The target was a lipocalin family protein from Flavobacteriaceae.

Target sequence: MKKLVAIVSIIAFTIGCSESEDNLEVTQENLVGNWKLIQAYNDPGDGSGDFEPVQDGYRFTLNEDGTFTSERLIECATGTYTIEDNTKLVFNYDCDNFTEVYIDIIRFSGNDLITSPREPFACIEGCSKKFSKNGLFF

Starting nanobody binder, numbered sequentially along its chain: QVQLVETGGGLVQPGGSLRLSCTASGFTFRIYAMTWYRQAPGKQRELVAVIEDYPPSTNYTDSVRGRFTISRDNTKNMVYLQMNSLKPEDTAVYYCNVQGSRSWGQGTQVTVSS

The predicted pose of the binder on its target:
């Protein structure tokens, strides 16, 4: 009986109380890192949509110095980013012969980043993407 | 290098339909979002529709939603735009592209006129 109580106590201590239930705040500290596209929201136009797995999802990296790299666009992989109003991630692409601004509305779902395109093409519904950070998408 | 060839444009009456096709080459087609743009005389080129590769999530500018349908065939490296209930405001040169490319095809003219 005393030996069984000790085993139960050890098991109970390993379940973290709240870390997986809280959404990260939208901050540069939480956004810096390597991100992989793991799911995309698909809505056939009737509100019945849901996130679906993406095979071979693209990656992007946000650096502390305000630069980024991304595989999303075929001819430009680099630029600078800003975070606006704690709700927008602004990608300023800057390559030879290509300067464009892509803006996403962002939020966290736990540790996952949810993006919804705002510019150049607004996502009214049914086009959100979910990204997992480095080491979270085996 | 990215190469894009648009076909299927033409003259059609209001309320009519057209299906545009785009043949893409010079890149790994299946991993990129594909787009349709249009440009009316004297206006900027505007994004009309986008389709991801998987799942094939689509989105549309408001003026065409419910009338236009973008689709893709990864086995043929083709993207399509089915245009129904056409309006004079849809008159433009239509271009497909791969997202983030500055390489443009010649486009295909769509003219909606009675």
């Amino acid at each position: 009986m005393k030996k069984l109580v000790a085993i139960v106590s050890i098991i109970a201590f390993t379940i973290g109380c709240s870390e997986s239930e809280d959404n990260l705040e939208v901050t540069q500290e939480n956004l810096v890192g390597n991100w992989k596209l793991i799911q995309a929201y698909n809505d056939p136009g009737d509100g019945s949509g849901d996130f679906e797995p993406v095979q071979d999802g693209y990656r992007f990296t946000l650096n502390e110095d305000g630069t980024f790299t991304s595989e999303r666009l075929i001819e430009c992989a680099t630029g600078t980013y800003t975070i606006e109003d704690n709700t927008k991630l602004v990608f300023n692409y800057d390559c030879d012969n290509f300067t464009e601004v892509y803006i996403d509305i962002i939020r966290f779902s736990g540790n996952d980043l949810i993006t919804s395109p705002r510019e150049p093409f607004a996502c009214i519904e049914g086009c959100s993407k979910k990204f997992s950070k480095n080491g979270l998408f085996f | 290098q990215v190469q894009l060839v648009e076909t299927g444009g033409g003259l059609v009456q209001p309320g009519g339909s057209l299906r545009l096709s785009c043949t893409a080459s010079g890149f790994t087609f299946r991993i990129y979002a594909m787009t349709w743009y249009r440009q009316a005389p004297g206006k900027q080129r505007e994004l009309v529709a986008v389709i991801e590769d998987y799942p094939p999530s689509t989105n549309y500018t408001d003026s065409v939603r419910g009338r236009f349908t973008i689709s893709r065939d990864n086995t043929k490296n083709m993207v399509y735009l089915q245009m129904n209930s056409l309006k004079p405001e849809d008159t433009a040169v239509y271009y497909c592209n791969v997202q983030g490319s500055r390489s443009w095809g010649q486009g295909t003219q769509v003219t909606v006129s009675s």

All structures and binding outcomes described here were computed, not measured.

The first mutant carried Y54->F/T58->Y/N59->L/S103->G. In the binder's CDR2, Y54 had rested on target V54 and T58 had grazed target G126, while N59 had contacted target F121 and C127 and hydrogen-bonded to the A122 backbone. In CDR3, S103 had brushed target E75. The combination was predicted to diminish binding, leaving the starting design as the running best. No reliable pose emerged, though leucine's inability to replace the asparagine hydrogen bond offered one possible cause.

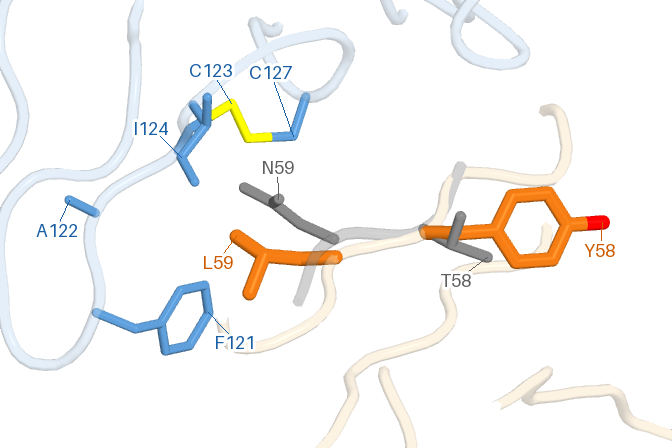
Binder N59->L and T58->Y near target F121, A122 and C127, with old side chains gray, new ones orange and target residues blue. The close-ups each come from a single predicted structure, whose polar contacts are dashed; the description keeps to bonds found in a majority of the models.

Next came Y32->F/Y54->V/R102->V. Binder Y32, in CDR1, had touched target I74, and Y54 had touched target V54. In CDR3, R102 had formed a salt bridge with target E75, hydrogen-bonded to the D96 backbone and lain against N97 and F98. This mutant was predicted to boost binding and became the running best. F32 reached both target L73 and I74, and binder V54 preserved the tyrosine's contact. V102 lost the arginine's side-chain bonds but kept its packing and a backbone hydrogen bond to target E75. Elsewhere, binder P55 gained contact with target C127 and K129, while binder S57 lost a hydrogen bond to target Y41. Better packing may have outweighed the lost polar bonds, but no single substitution could be credited.

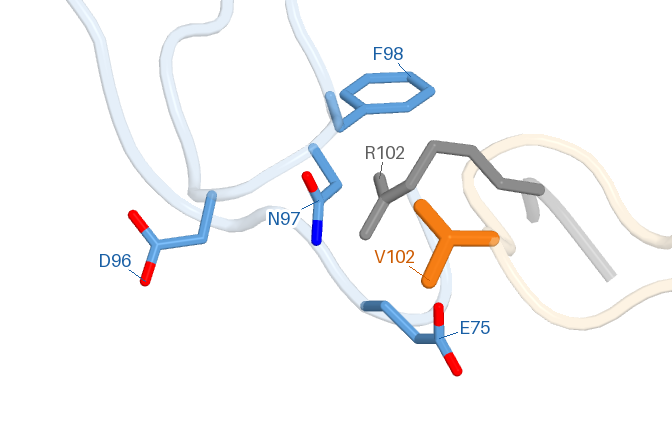
Binder R102->V beside target E75, D96, N97 and F98.

F32->L alone replaced the binder ring that spanned target L73 and I74. It was predicted to diminish binding, so F32 stayed. Leucine reached only target I74, suggesting that this hydrophobic patch needed the breadth of an aromatic ring.

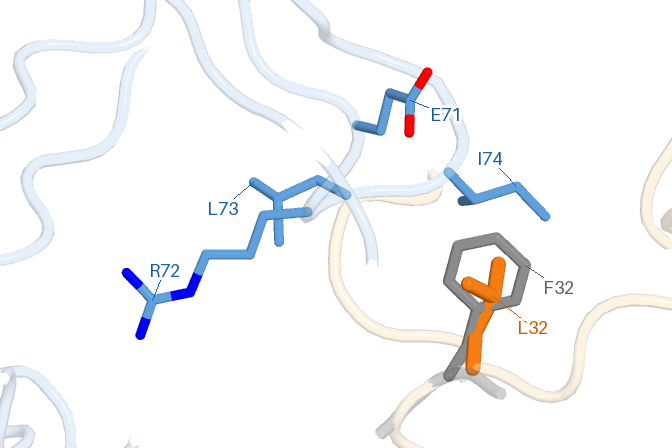
Binder F32->L beside target R72, L73 and I74.

In F27->Y/V54->P/G100->R/V102->I, all three binder loops changed. F27 had contacted target I74, V54 target V54, and V102 target E75, N97 and F98. G100 had skimmed target L73 through C76, as well as F98. Predicted binding diminished sharply, and the mutant was discarded without a dependable pose. Arginine may have been too large for the space beside glycine, although proline could also have distorted CDR2.

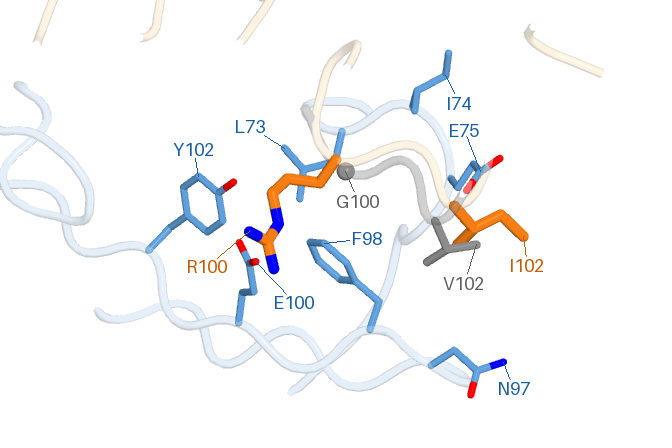
Binder G100->R and V102->I laid onto the earlier pose, near target L73, E75, N97 and F98.

V50->L/P55->I/N59->K altered only CDR2. Binder V50 and N59 had shared target F121, with N59 also bonding to the A122 backbone, and P55 had nestled against target A40, C127 and K129. These substitutions were predicted to diminish binding and were dropped. L50 still met target F121, but I55 now touched target A40 and N42, and K59 lay along target F121, C123 and C127 without the hydrogen bond. Losing that bond or proline's rigidity could have been responsible.

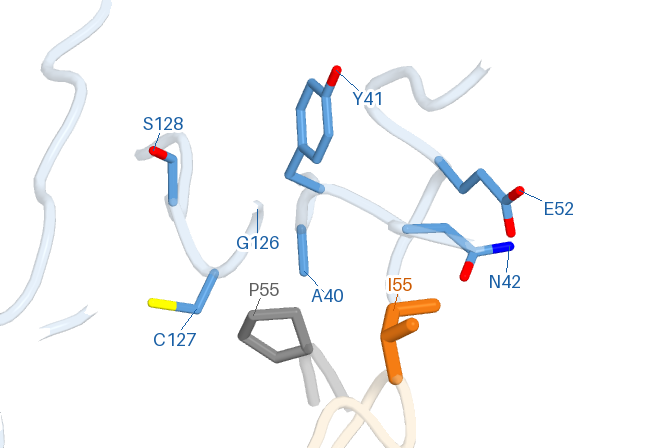
Binder P55->I near target A40, N42 and C127.

The mutant P55->L/V98->W/G100->I replaced the same proline, along with binder V98, which had leaned on target I74, and the glycine lying close to that target loop. It was predicted to diminish binding greatly, and the running best stood. No trustworthy pose was available, but two enlarged side chains could plausibly have crowded CDR3.

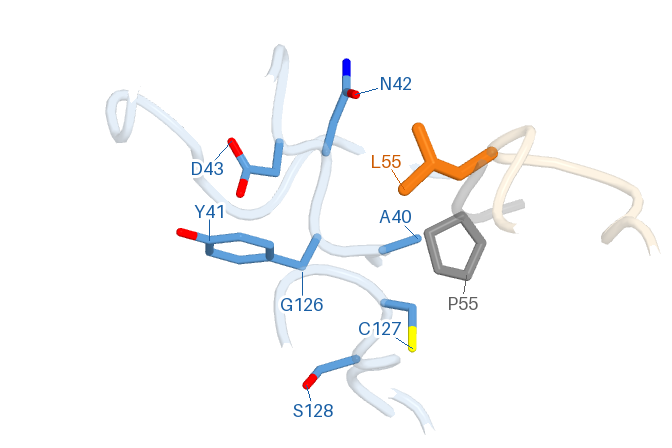
Binder P55->L laid onto the earlier pose, near target A40, N42 and C127.

With E52->H/P55->D/S57->T/N59->T, the changes returned to CDR2. Binder E52 had formed a salt bridge with target K129, S57 had grazed target C127, and P55 and N59 had held their contacts around target A40 and F121, respectively. Modelled binding diminished steeply, and nothing was kept. The pose was uncertain, but removing the acidic partner of target K129 while putting a charge at the proline's packing site may have been costly.

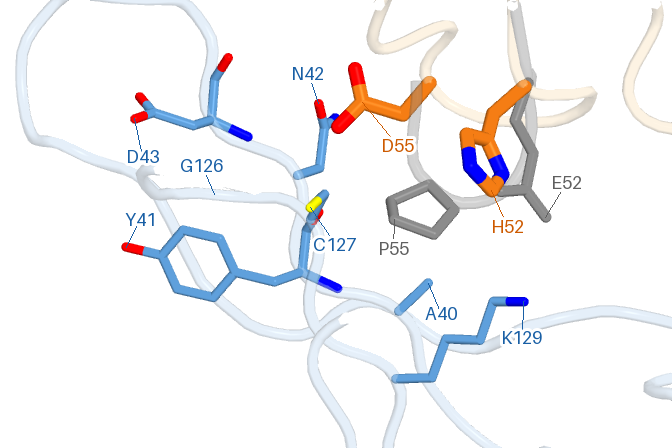
Binder P55->D and E52->H laid onto the earlier pose, near target A40, C127 and K129.

F32->M/S57->T/G100->Q exchanged the binder's ring on target L73 and I74, its serine near target C127 and its glycine near target E75. This set was predicted to diminish binding severely and was rejected. With no settled pose to inspect, loss of the ring and added bulk at position 100 remained plausible explanations.

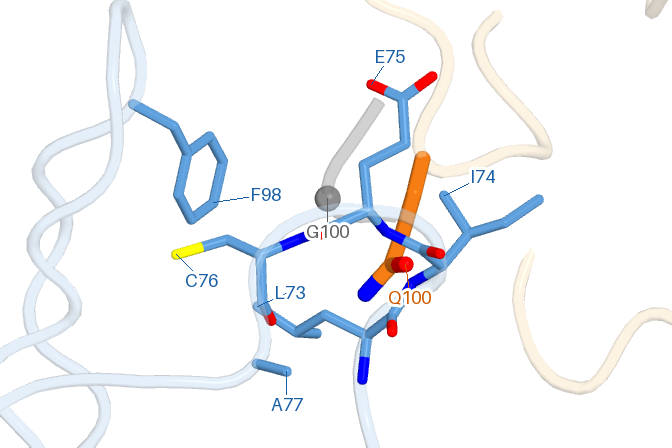
Binder G100->Q laid onto the earlier pose, near target L73, I74, E75 and F98.

The single substitution Q99->E changed a CDR3 residue that had contacted target L73 and Y102, hydrogen-bonded to Y102 and paired its backbone with that of I74. Predicted binding was essentially unchanged, so the running best retained Q99. Glutamate made the same contacts, consistent with its similar shape.

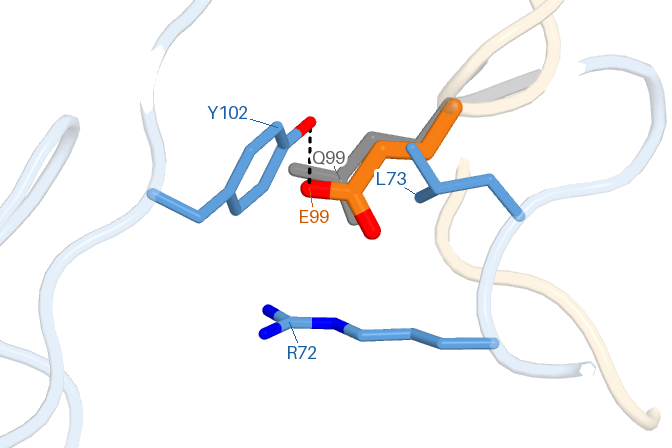
Binder Q99->E beside target R72, L73 and Y102.

S103->V replaced a binder serine in only glancing contact with target E75. The substitution was predicted to diminish binding and was not retained. Valine made equally little contact, so the interface did not explain the result.

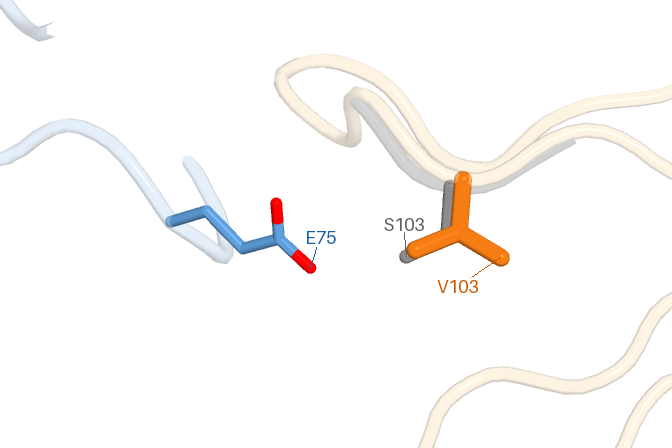
Binder S103->V near target E75.

E52->R/N59->G/G100->A involved the binder's salt bridge to target K129, its hydrogen bond to target A122 and its close approach to target L73 through C76. Binding was predicted to diminish markedly, and the running best held. No reliable pose was found. Arginine might have repelled target K129, and glycine could not supply asparagine's side-chain bond. Even alanine might have been too large at position 100, though its effect was not isolated.

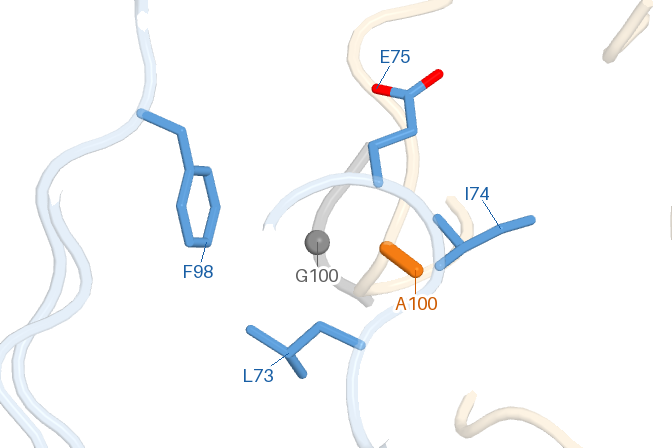
Binder G100->A laid onto the earlier pose, near target L73, I74, E75 and F98.

The next mutant combined F32->Y/V50->I/S57->T/Q99->E. Binder F32 had covered target L73 and I74, V50 had met target F121, S57 had brushed target C127, and Q99 had engaged target L73, I74 and Y102. Together, the substitutions were predicted to boost binding, and all entered the running best. Y32 and I50 kept their predecessors' contacts, while T57 settled against target C127. E99 formed a salt bridge with target R72, although its backbone bond to I74 disappeared. The bridge and threonine's extra methyl group may both have helped. Since Q99->E alone had been neutral, any benefit from it apparently depended on the accompanying changes.

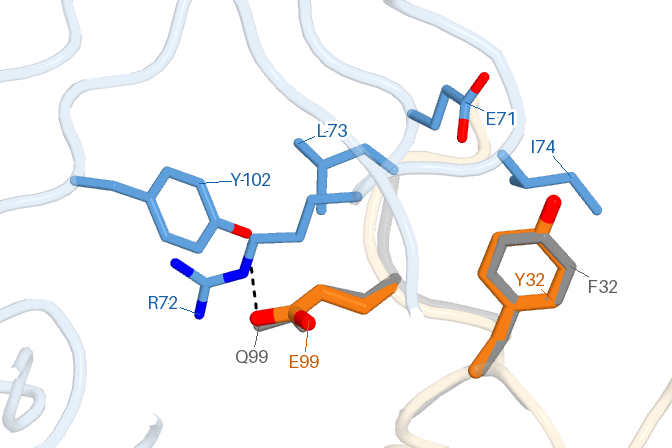
Binder Q99->E and F32->Y beside target R72, L73, I74 and Y102.

I50->V then reversed one of those substitutions, shortening the binder side chain on target F121. It left predicted binding about the same, and I50 remained. Valine still reached target F121, and binder E99 regained its backbone bond to target I74. Isoleucine's extra carbon therefore seemed to matter little.

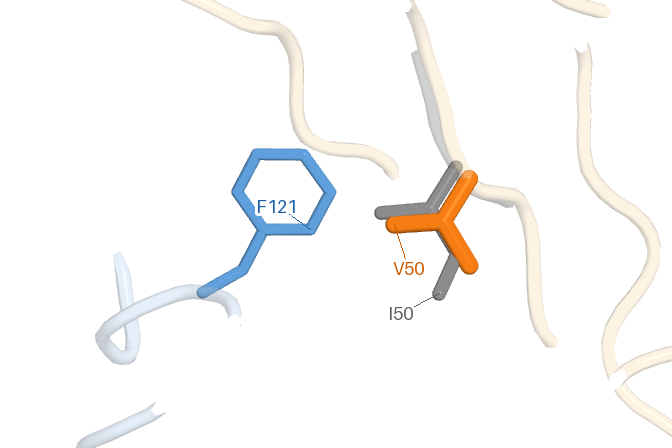
Binder I50->V beside target F121.

In I50->V/T57->S/E99->L, that reversal was joined by changes to binder T57, which had rested on target C127, and E99, which had bonded to target R72 and Y102. The mutant was predicted to diminish binding and was set aside. L99 still contacted target L73 and Y102 but made neither polar bond, and S57 scarcely reached target C127. Because I50->V alone had been neutral, the loss probably arose at position 57, position 99 or both.

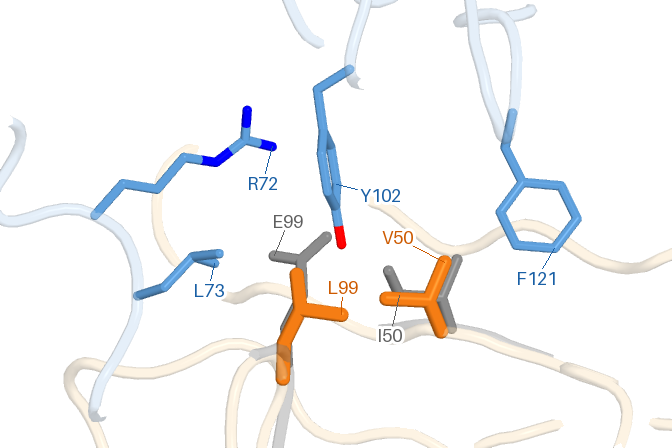
Binder E99->L and I50->V with target R72, L73, Y102 and F121.

I31->L changed a CDR1 residue that had no persistent contact with the target. It was predicted to boost binding and joined the running best. Leucine made no persistent contact either, leaving the gain unexplained by the interface.

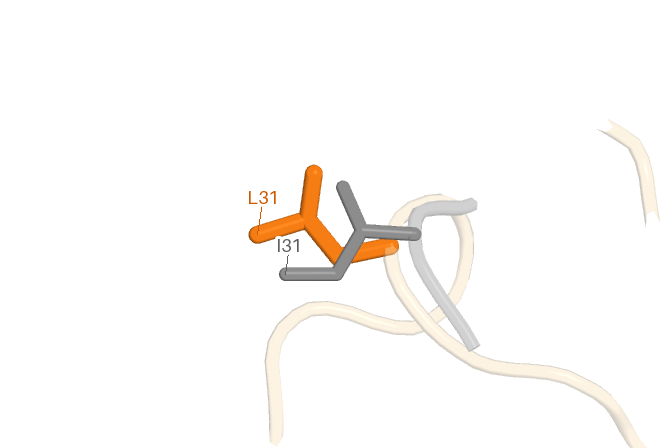
Binder I31->L, with no target residue near enough to be drawn.

E52->S/T57->R replaced the binder residues paired with target K129 and C127, respectively. Computed binding diminished, and neither substitution was kept. R57 still touched target C127 and added hydrogen bonds to N42 and the backbones of D43 and G126. S52 lost steady contact, and binder D53 took over the bridge to target K129. Meanwhile, binder P55 traded target C127 and K129 for Y41, and binder E99 lost its bridge to target R72. The new hydrogen bonds apparently did not repay this wider disturbance.

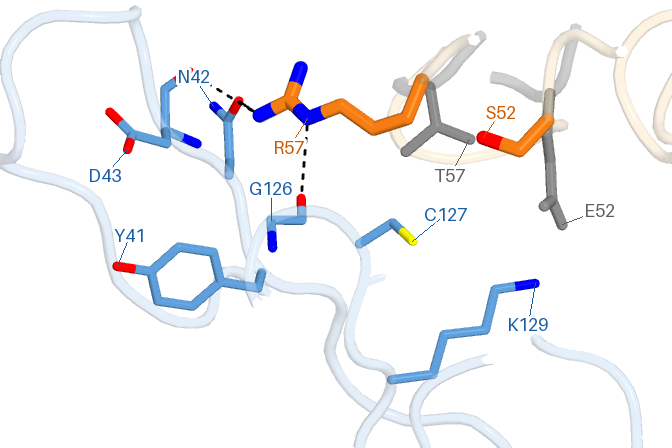
Binder T57->R and E52->S near target N42, D43, G126, C127 and K129.

The mutant F27->V/Y32->Q/V54->A/S101->W altered both binder rings on target I74, the valine on target V54 and a serine hydrogen-bonded to target E75. It was predicted to diminish binding drastically and was discarded. No pose could be trusted, but stripping the aromatic cover from target I74 and replacing a small polar residue with tryptophan were both possible causes.

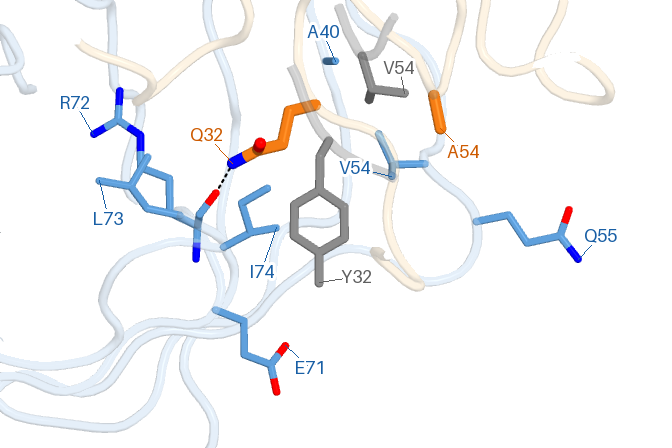
Binder Y32->Q and V54->A near target V54, R72, L73 and I74.

D53->L/V54->G changed adjacent CDR2 residues. Binder D53 had lacked a steady partner, whereas V54 had leaned on target V54. The pair was predicted to boost binding, giving a new running best. L53 lay against target L37, V54 and Y58, while G54 only grazed target V54. Binder L31 now reached target D56, P55 reached target E52, and T57 hydrogen-bonded to the target Y41 backbone. In exchange, P55 left target C127 and K129, and E99 lost its hydrogen bond to target Y102. Leucine probably suited a hydrophobic patch that aspartate could not use, and glycine may have let the loop adjust, though the two effects were not separated.

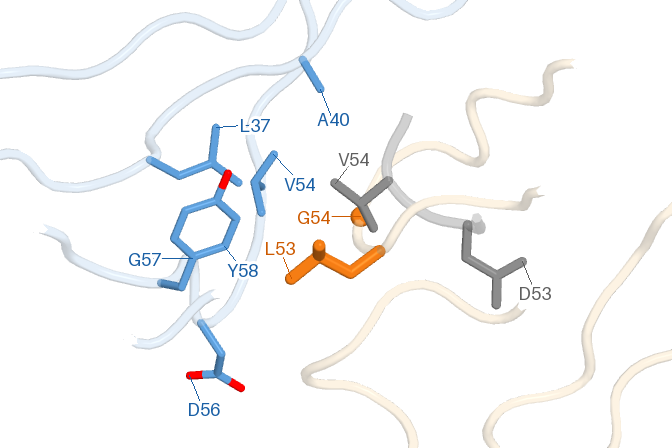
Binder D53->L and V54->G beside target L37, V54, D56 and Y58.

This mutant was the best design overall. Relative to the start, it carried I31->L/V50->I/D53->L/Y54->G/S57->T/Q99->E/R102->V, which together were predicted to boost binding greatly, with a confidently modelled interface.

Final sequence: QVQLVETGGGLVQPGGSLRLSCTASGFTFRLYAMTWYRQAPGKQRELVAIIELGPPTTNYTDSVRGRFTISRDNTKNMVYLQMNSLKPEDTAVYYCNVEGSVSWGQGTQVTVSS

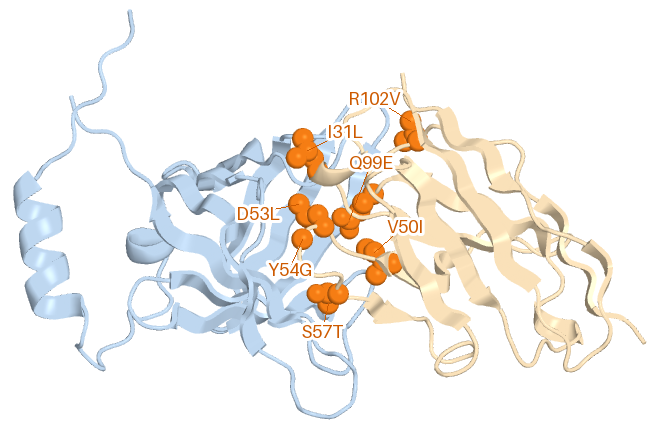
The final complex, with the target pale blue, the binder pale orange and side chains that differ from the start shown as orange spheres.

The predictions favored a binder that enclosed the target loop from R72 to E75. Binder F27, V98 and an aromatic residue at position 32 covered target I74. Around them, binder E99 paired with target R72, while S101 and the backbone of V102 hydrogen-bonded to target E75. On the CDR2 side, the favored design placed hydrophobic L53, followed by glycine, on target L37, V54 and Y58. It also held acidic E52 opposite target K129, compact P55 on target A40 and T57 against target Y41 and C127. Binder L47, T61 and isoleucine or valine at position 50 met target F121, while the amide of N59 bonded to the target A122 backbone. Leucine was preferred to isoleucine at binder position 31, next to the salt bridge between binder R30 and target D56.

The predictions disfavored leucine at binder position 32 and valine at 103, each tested alone. Every mutant that replaced binder E52, P55, N59 or G100 was also predicted to diminish binding, always greatly when G100 was involved. Those residues were changed only in combination, so their individual importance remained uncertain, but the predictions favored keeping the acid, the proline, the amide and especially the glycine.